# Tuning a minibinder against a Micrococcales cupin

The starting design is a helical, 87-residue minibinder that sits against the loops and adjoining strands of a cupin from Micrococcales.

Target: MITVTTREDTLLDGSATARFIGDDHGADVSFFWVDAAPGKGPGFHWHPYTETWVVLEGSALLEADGESVDARPGDIVTVGAETVHRFRVTGEGNLRMLCIHASPTMIQTFVDQA

Starting design: NNNSNFLREGKGTPIYKKFRKKYKKLKKQLRKIMKKLRAGQTEGQVEALKALIAKLDAAAEEFKAQPEAAFSFKLLKAKTKIILAQQ

Binder helix 1 lies by the target strand carrying S68 and D70. Helix 2 presents basic side chains to the target's acidic D65, E67 and E82, while helix 4 meets its nonpolar F44, W46, V84 and V111. All structures and outcomes here are computed, not measured. Each step mutates the best design so far, called the parent.

## Step 1: I82K

What happens when lysine replaces an isoleucine on helix 4?

Result: The prediction is essentially unchanged, and the parent stays. Lysine keeps contact with target W46 and trades V111 for T109, adding a hydrogen bond to the F110 backbone and a salt bridge to D112. These may only offset the lost nonpolar contact.

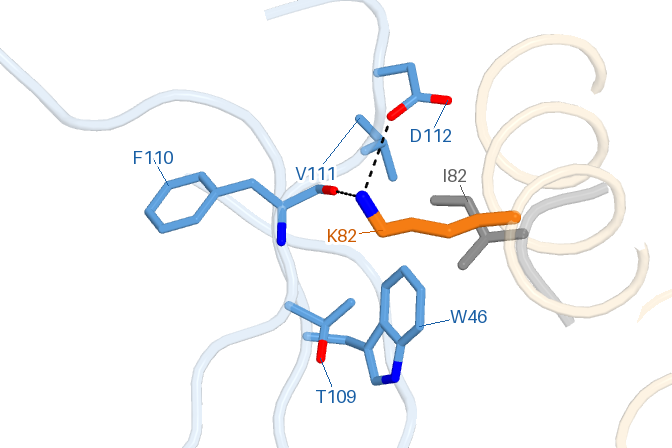
I82K beside target W46, T109, F110, V111 and D112, with the old side chain gray, the new one orange and target residues blue. Each close-up shows one of several predicted models, with close polar atoms joined by dashes; the text follows the consensus of the predictions, so the two can differ.

## Step 2: R20K

Does it matter which basic residue occupies binder position 20?

Result: The two come out level in the prediction, so R20 remains. Lysine no longer rests against target E67, but keeps the salt bridge to it and the hydrogen bond to the D65 backbone, which apparently suffices.

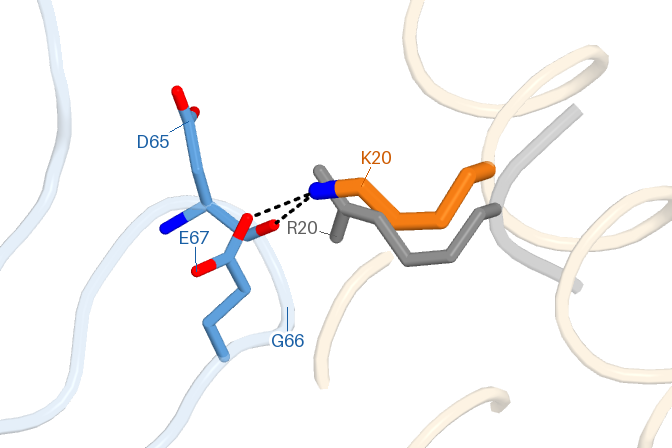
R20K with target D65, G66 and E67.

## Step 3: F71L/S72W

What follows from shrinking one helix 4 side chain and enlarging its neighbor?

Result: The predicted gain is large, and this becomes the parent. Binder position 71 gives up its contact with target F44. Where serine only grazed target G66, W72 spreads across F44, V84 and the stretch from E63 to G66. Its broad ring plausibly buries much more surface, although this step cannot separate the two mutations.

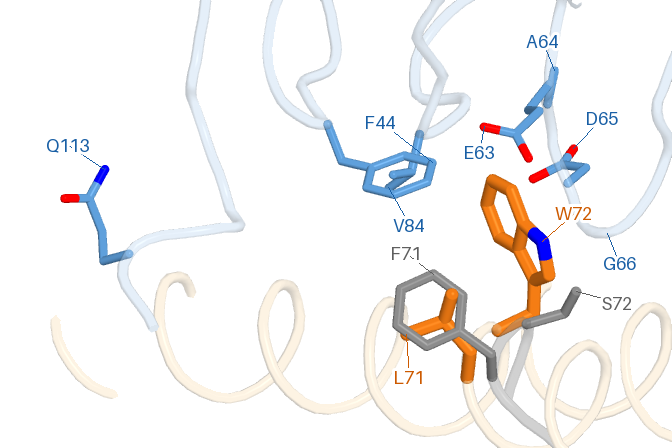
F71L/S72W with target F44, E63 to G66, and V84.

## Step 4: F19Y

How does adding a hydroxyl to this helix 2 ring affect the design?

Result: The predicted effect is positive, and Y19 is carried forward. The ring still lies against target G66 and now also hydrogen-bonds to its backbone. Glycine leaves its backbone accessible, so the new bond is a likely source of the gain.

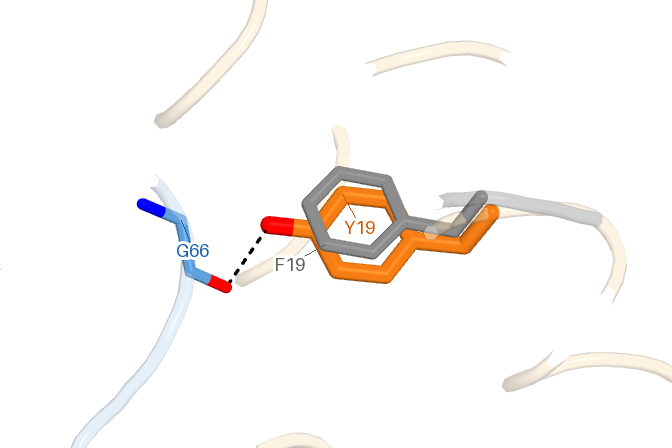
F19Y next to target G66.

## Step 5: K27Y

What does tyrosine do in place of a helix 2 lysine?

Result: It comes out behind in the prediction and is dropped. Tyrosine touches target D65 but lacks lysine's salt bridge to it and hydrogen bond to T83. This acidic spot seems to prefer a positive partner.

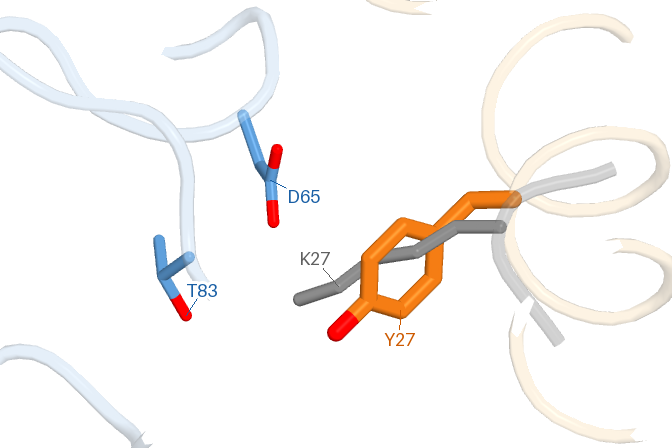
K27Y with target D65 and T83.

## Step 6: R20Y

How does tyrosine fare at binder position 20?

Result: The predicted effect is neutral, and R20 stays. Tyrosine hydrogen-bonds to target E67, replacing arginine's salt bridge and its bonds to the target backbone. Binder K11 picks up a salt bridge to E67, which may compensate.

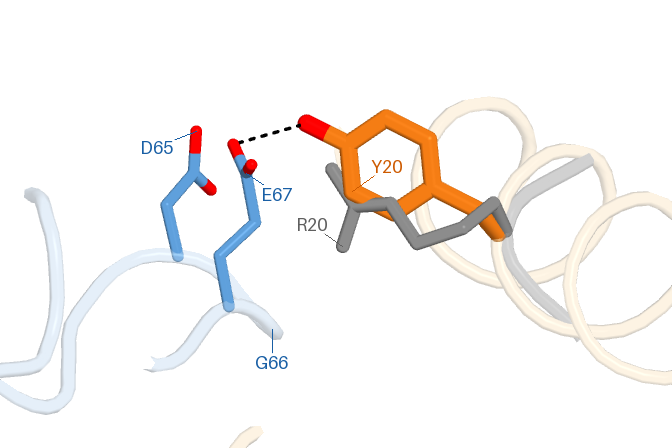
R20Y beside target D65, G66 and E67.

## Step 7: K79M

What if a helix 4 lysine becomes an uncharged methionine?

Result: This is a predicted gain, and M79 joins the parent. Lysine's salt bridge and backbone hydrogen bond to target E82 disappear, while methionine nestles against W46, E82 and V84. A nonpolar chain probably suits this partly greasy site better. Binder R31 also gains contacts with target A81 and E82.

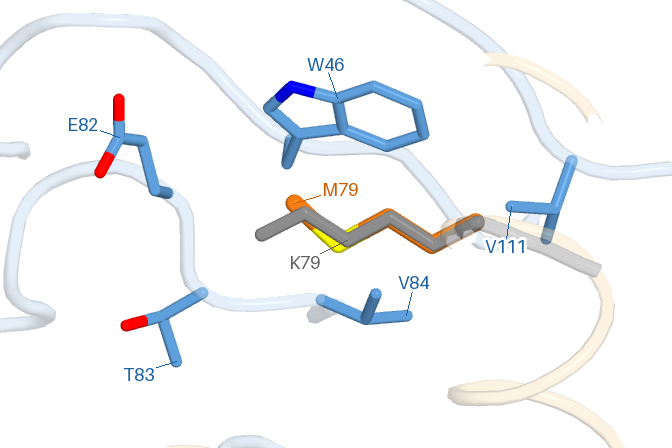
K79M among target W46, E82 and V84.

## Step 8: R8K

Does swapping arginine for lysine on helix 1 change anything?

Result: The prediction shows no real difference, so the parent keeps R8. Either side chain forms a salt bridge with target D70, suggesting that charge matters more here than shape.

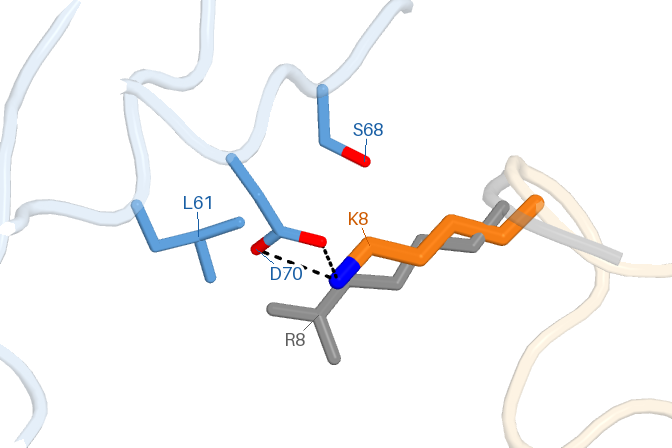
R8K with target L61, S68 and D70.

## Step 9: L7H/Y16K

What comes of introducing histidine and lysine at the rim of the interface?

Result: The pair brings a predicted loss and is discarded. Both original residues only brush the target. H7 now meets target D70, while K16 finds no lasting partner. Binder R8 loses its salt bridge to D70, and R20 its bond to the target D65 backbone. These disruptions may explain the loss, but neither mutation can be singled out.

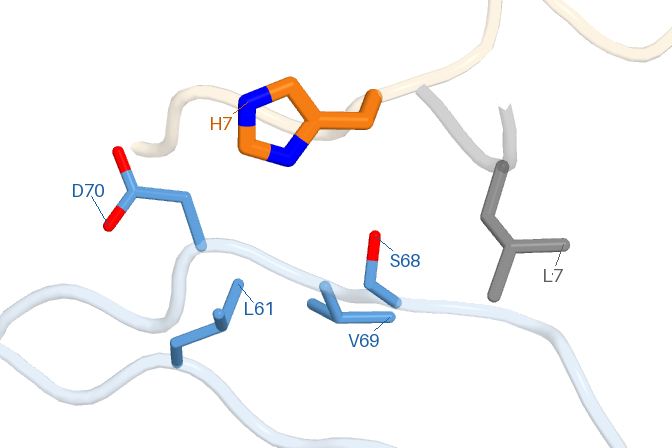
L7H near target L61, S68, V69 and D70, with the old binder overlaid on the new pose.

## Step 10: R38L

How does the design respond to leucine in place of this helix 2 arginine?

Result: The predicted effect is strongly negative, and R38 is retained. Arginine forms a salt bridge with target E82, which leucine cannot do. The variant cannot be placed reliably on the target, so its contacts are unknown, and an anchoring role for that bridge is only an inference.

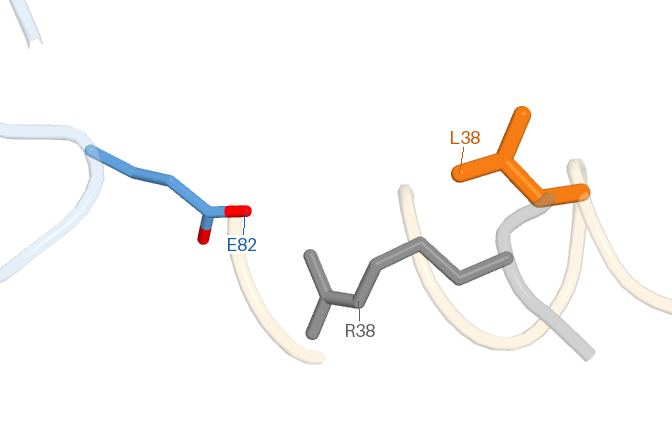
R38L near target E82, with the variant overlaid on the parent's pose.

## Step 11: R8Y/Y23T

What happens when helix 1 gains a tyrosine and helix 2 trades one for threonine?

Result: The variant falls behind in the prediction and is set aside. Y8 leans on target L61 instead of pairing with D70. The short T23 hardly reaches target D65, whereas tyrosine covered D65 and G66. Binder K27 also loses hold of target T83. Either mutation, or both, could be responsible.

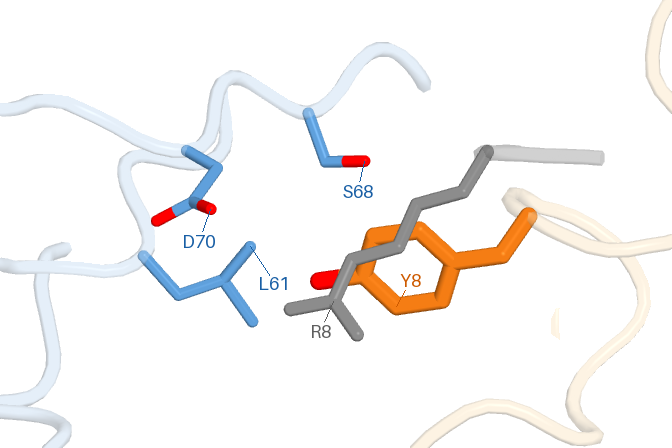
R8Y with target L61, S68 and D70.

## Step 12: W72D

What is the effect of aspartate at binder position 72?

Result: A large predicted loss follows, so W72 stays. Tryptophan's broad footprint shrinks to a glancing contact with target G66, and binder Y19 loses its grip on that glycine. A negative charge near target E63, D65 and E67 probably adds repulsion.

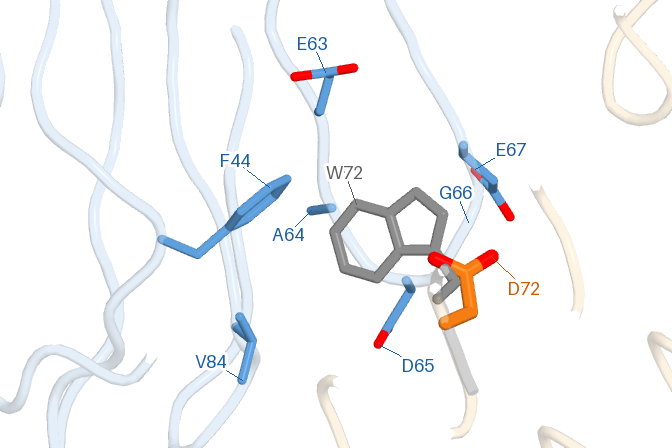
W72D with target F44, E63 to E67, and V84.

## Step 13: W72G

And what about glycine at the same position?

Result: The predicted effect is negative, and the parent stands. Glycine makes no stable target contact, and new contacts from binder L7, Y16 and R20 do not make up the difference. This supports a contribution from the tryptophan ring itself. The loss is milder than with aspartate, consistent with an extra penalty for negative charge.

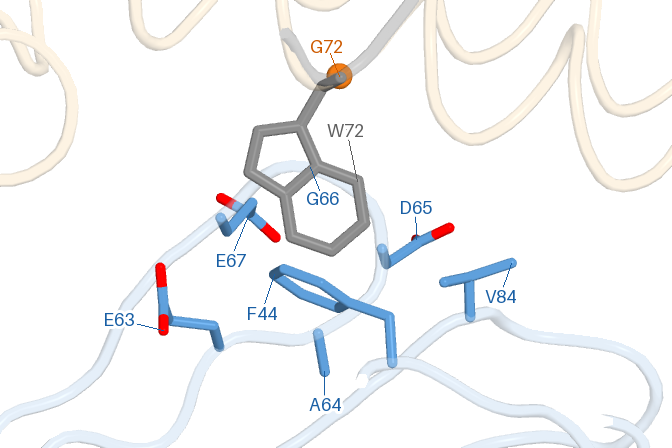
W72G with target F44, E63 to E67, and V84.

## Step 14: R31Y

How does an aromatic ring compare with arginine at position 31 on helix 2?

Result: They roughly tie in the prediction, and R31 remains. Tyrosine gives up the salt bridge to target E82 but still touches that residue, and the backbone hydrogen bond moves from A81 to E82. The charge appears dispensable here.

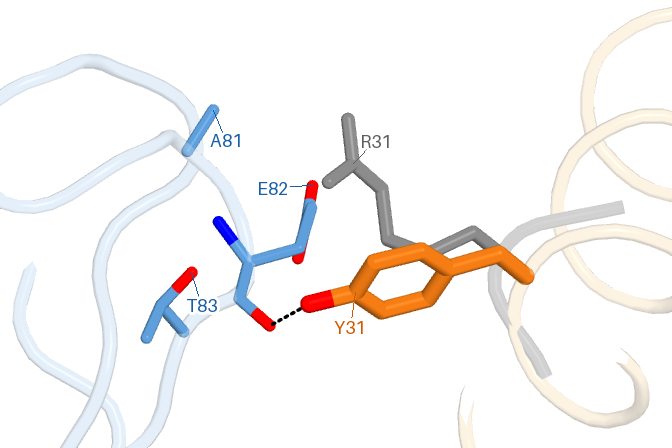
R31Y beside target A81, E82 and T83.

## Step 15: K11R/L75E

What do arginine in a binder loop and glutamate on helix 4 do together?

Result: They come out behind in the prediction, and neither is kept. R11 forms a salt bridge with target E67, which lysine only skimmed. E75 touches target F44 as leucine did, but sets a charge against a nonpolar ring. That mismatch is a plausible cause, though neither mutation is tested alone.

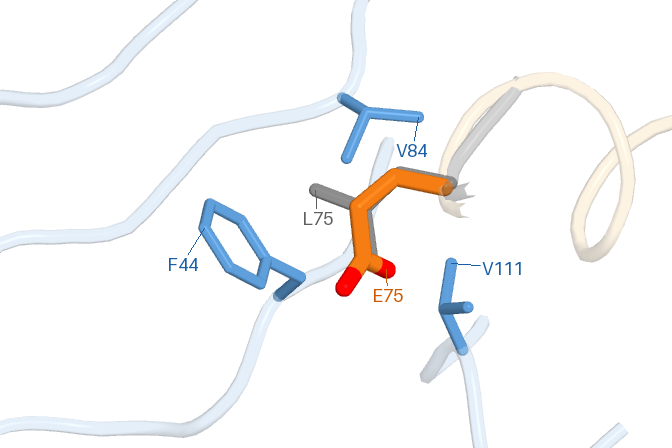
L75E with target F44, V84 and V111.

## Step 16: R31L

What if binder position 31 carries a purely nonpolar side chain?

Result: The predicted effect is neutral, leaving the parent in place. Leucine rests against target E82 without arginine's salt bridge or its hydrogen bond to A81. As with tyrosine, simple contact with E82 may be enough.

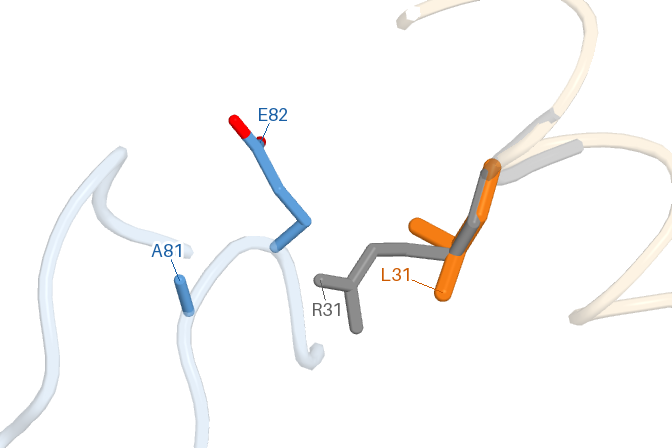
R31L next to target A81 and E82.

## The final design

The best design is the parent established in step 7. It carries F19Y/F71L/S72W/K79M, comes out far ahead of the start in the prediction, and has a confidently modelled interface.

Final design: NNNSNFLREGKGTPIYKKYRKKYKKLKKQLRKIMKKLRAGQTEGQVEALKALIAKLDAAAEEFKAQPEAALWFKLLKAMTKIILAQQ

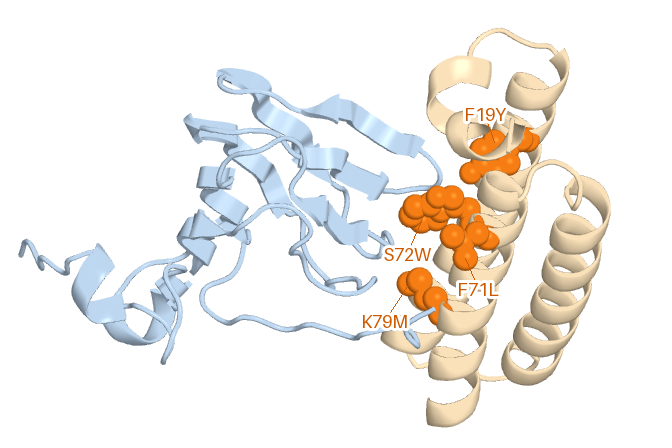
The final complex, with the target pale blue, the binder pale orange and side chains that differ from the start as orange spheres.

## What this target wants from a binder

On binder helix 4, the predictions favor nonpolar bulk: above all tryptophan at 72, spanning target F44, E63 to G66 and V84, along with methionine at 79 by W46 and probably leucine at 75 by F44.

On helix 2, they favor tyrosine at 19 for the target's G66 backbone, lysine at 27 for D65 and T83, and especially arginine at 38 for E82. Not every salt bridge counts equally, since binder positions 20 and 31 can give theirs up at little predicted cost. Binder positions 8 and 82 both accept lysine.

The predictions most strongly disfavor aspartate at 72 and leucine at 38, followed by glycine at 72 and tyrosine at 27. Paired mutations suggest, less certainly, avoiding an acid against target F44, a smaller residue at binder position 23, and changes that break the salt bridge to target D70.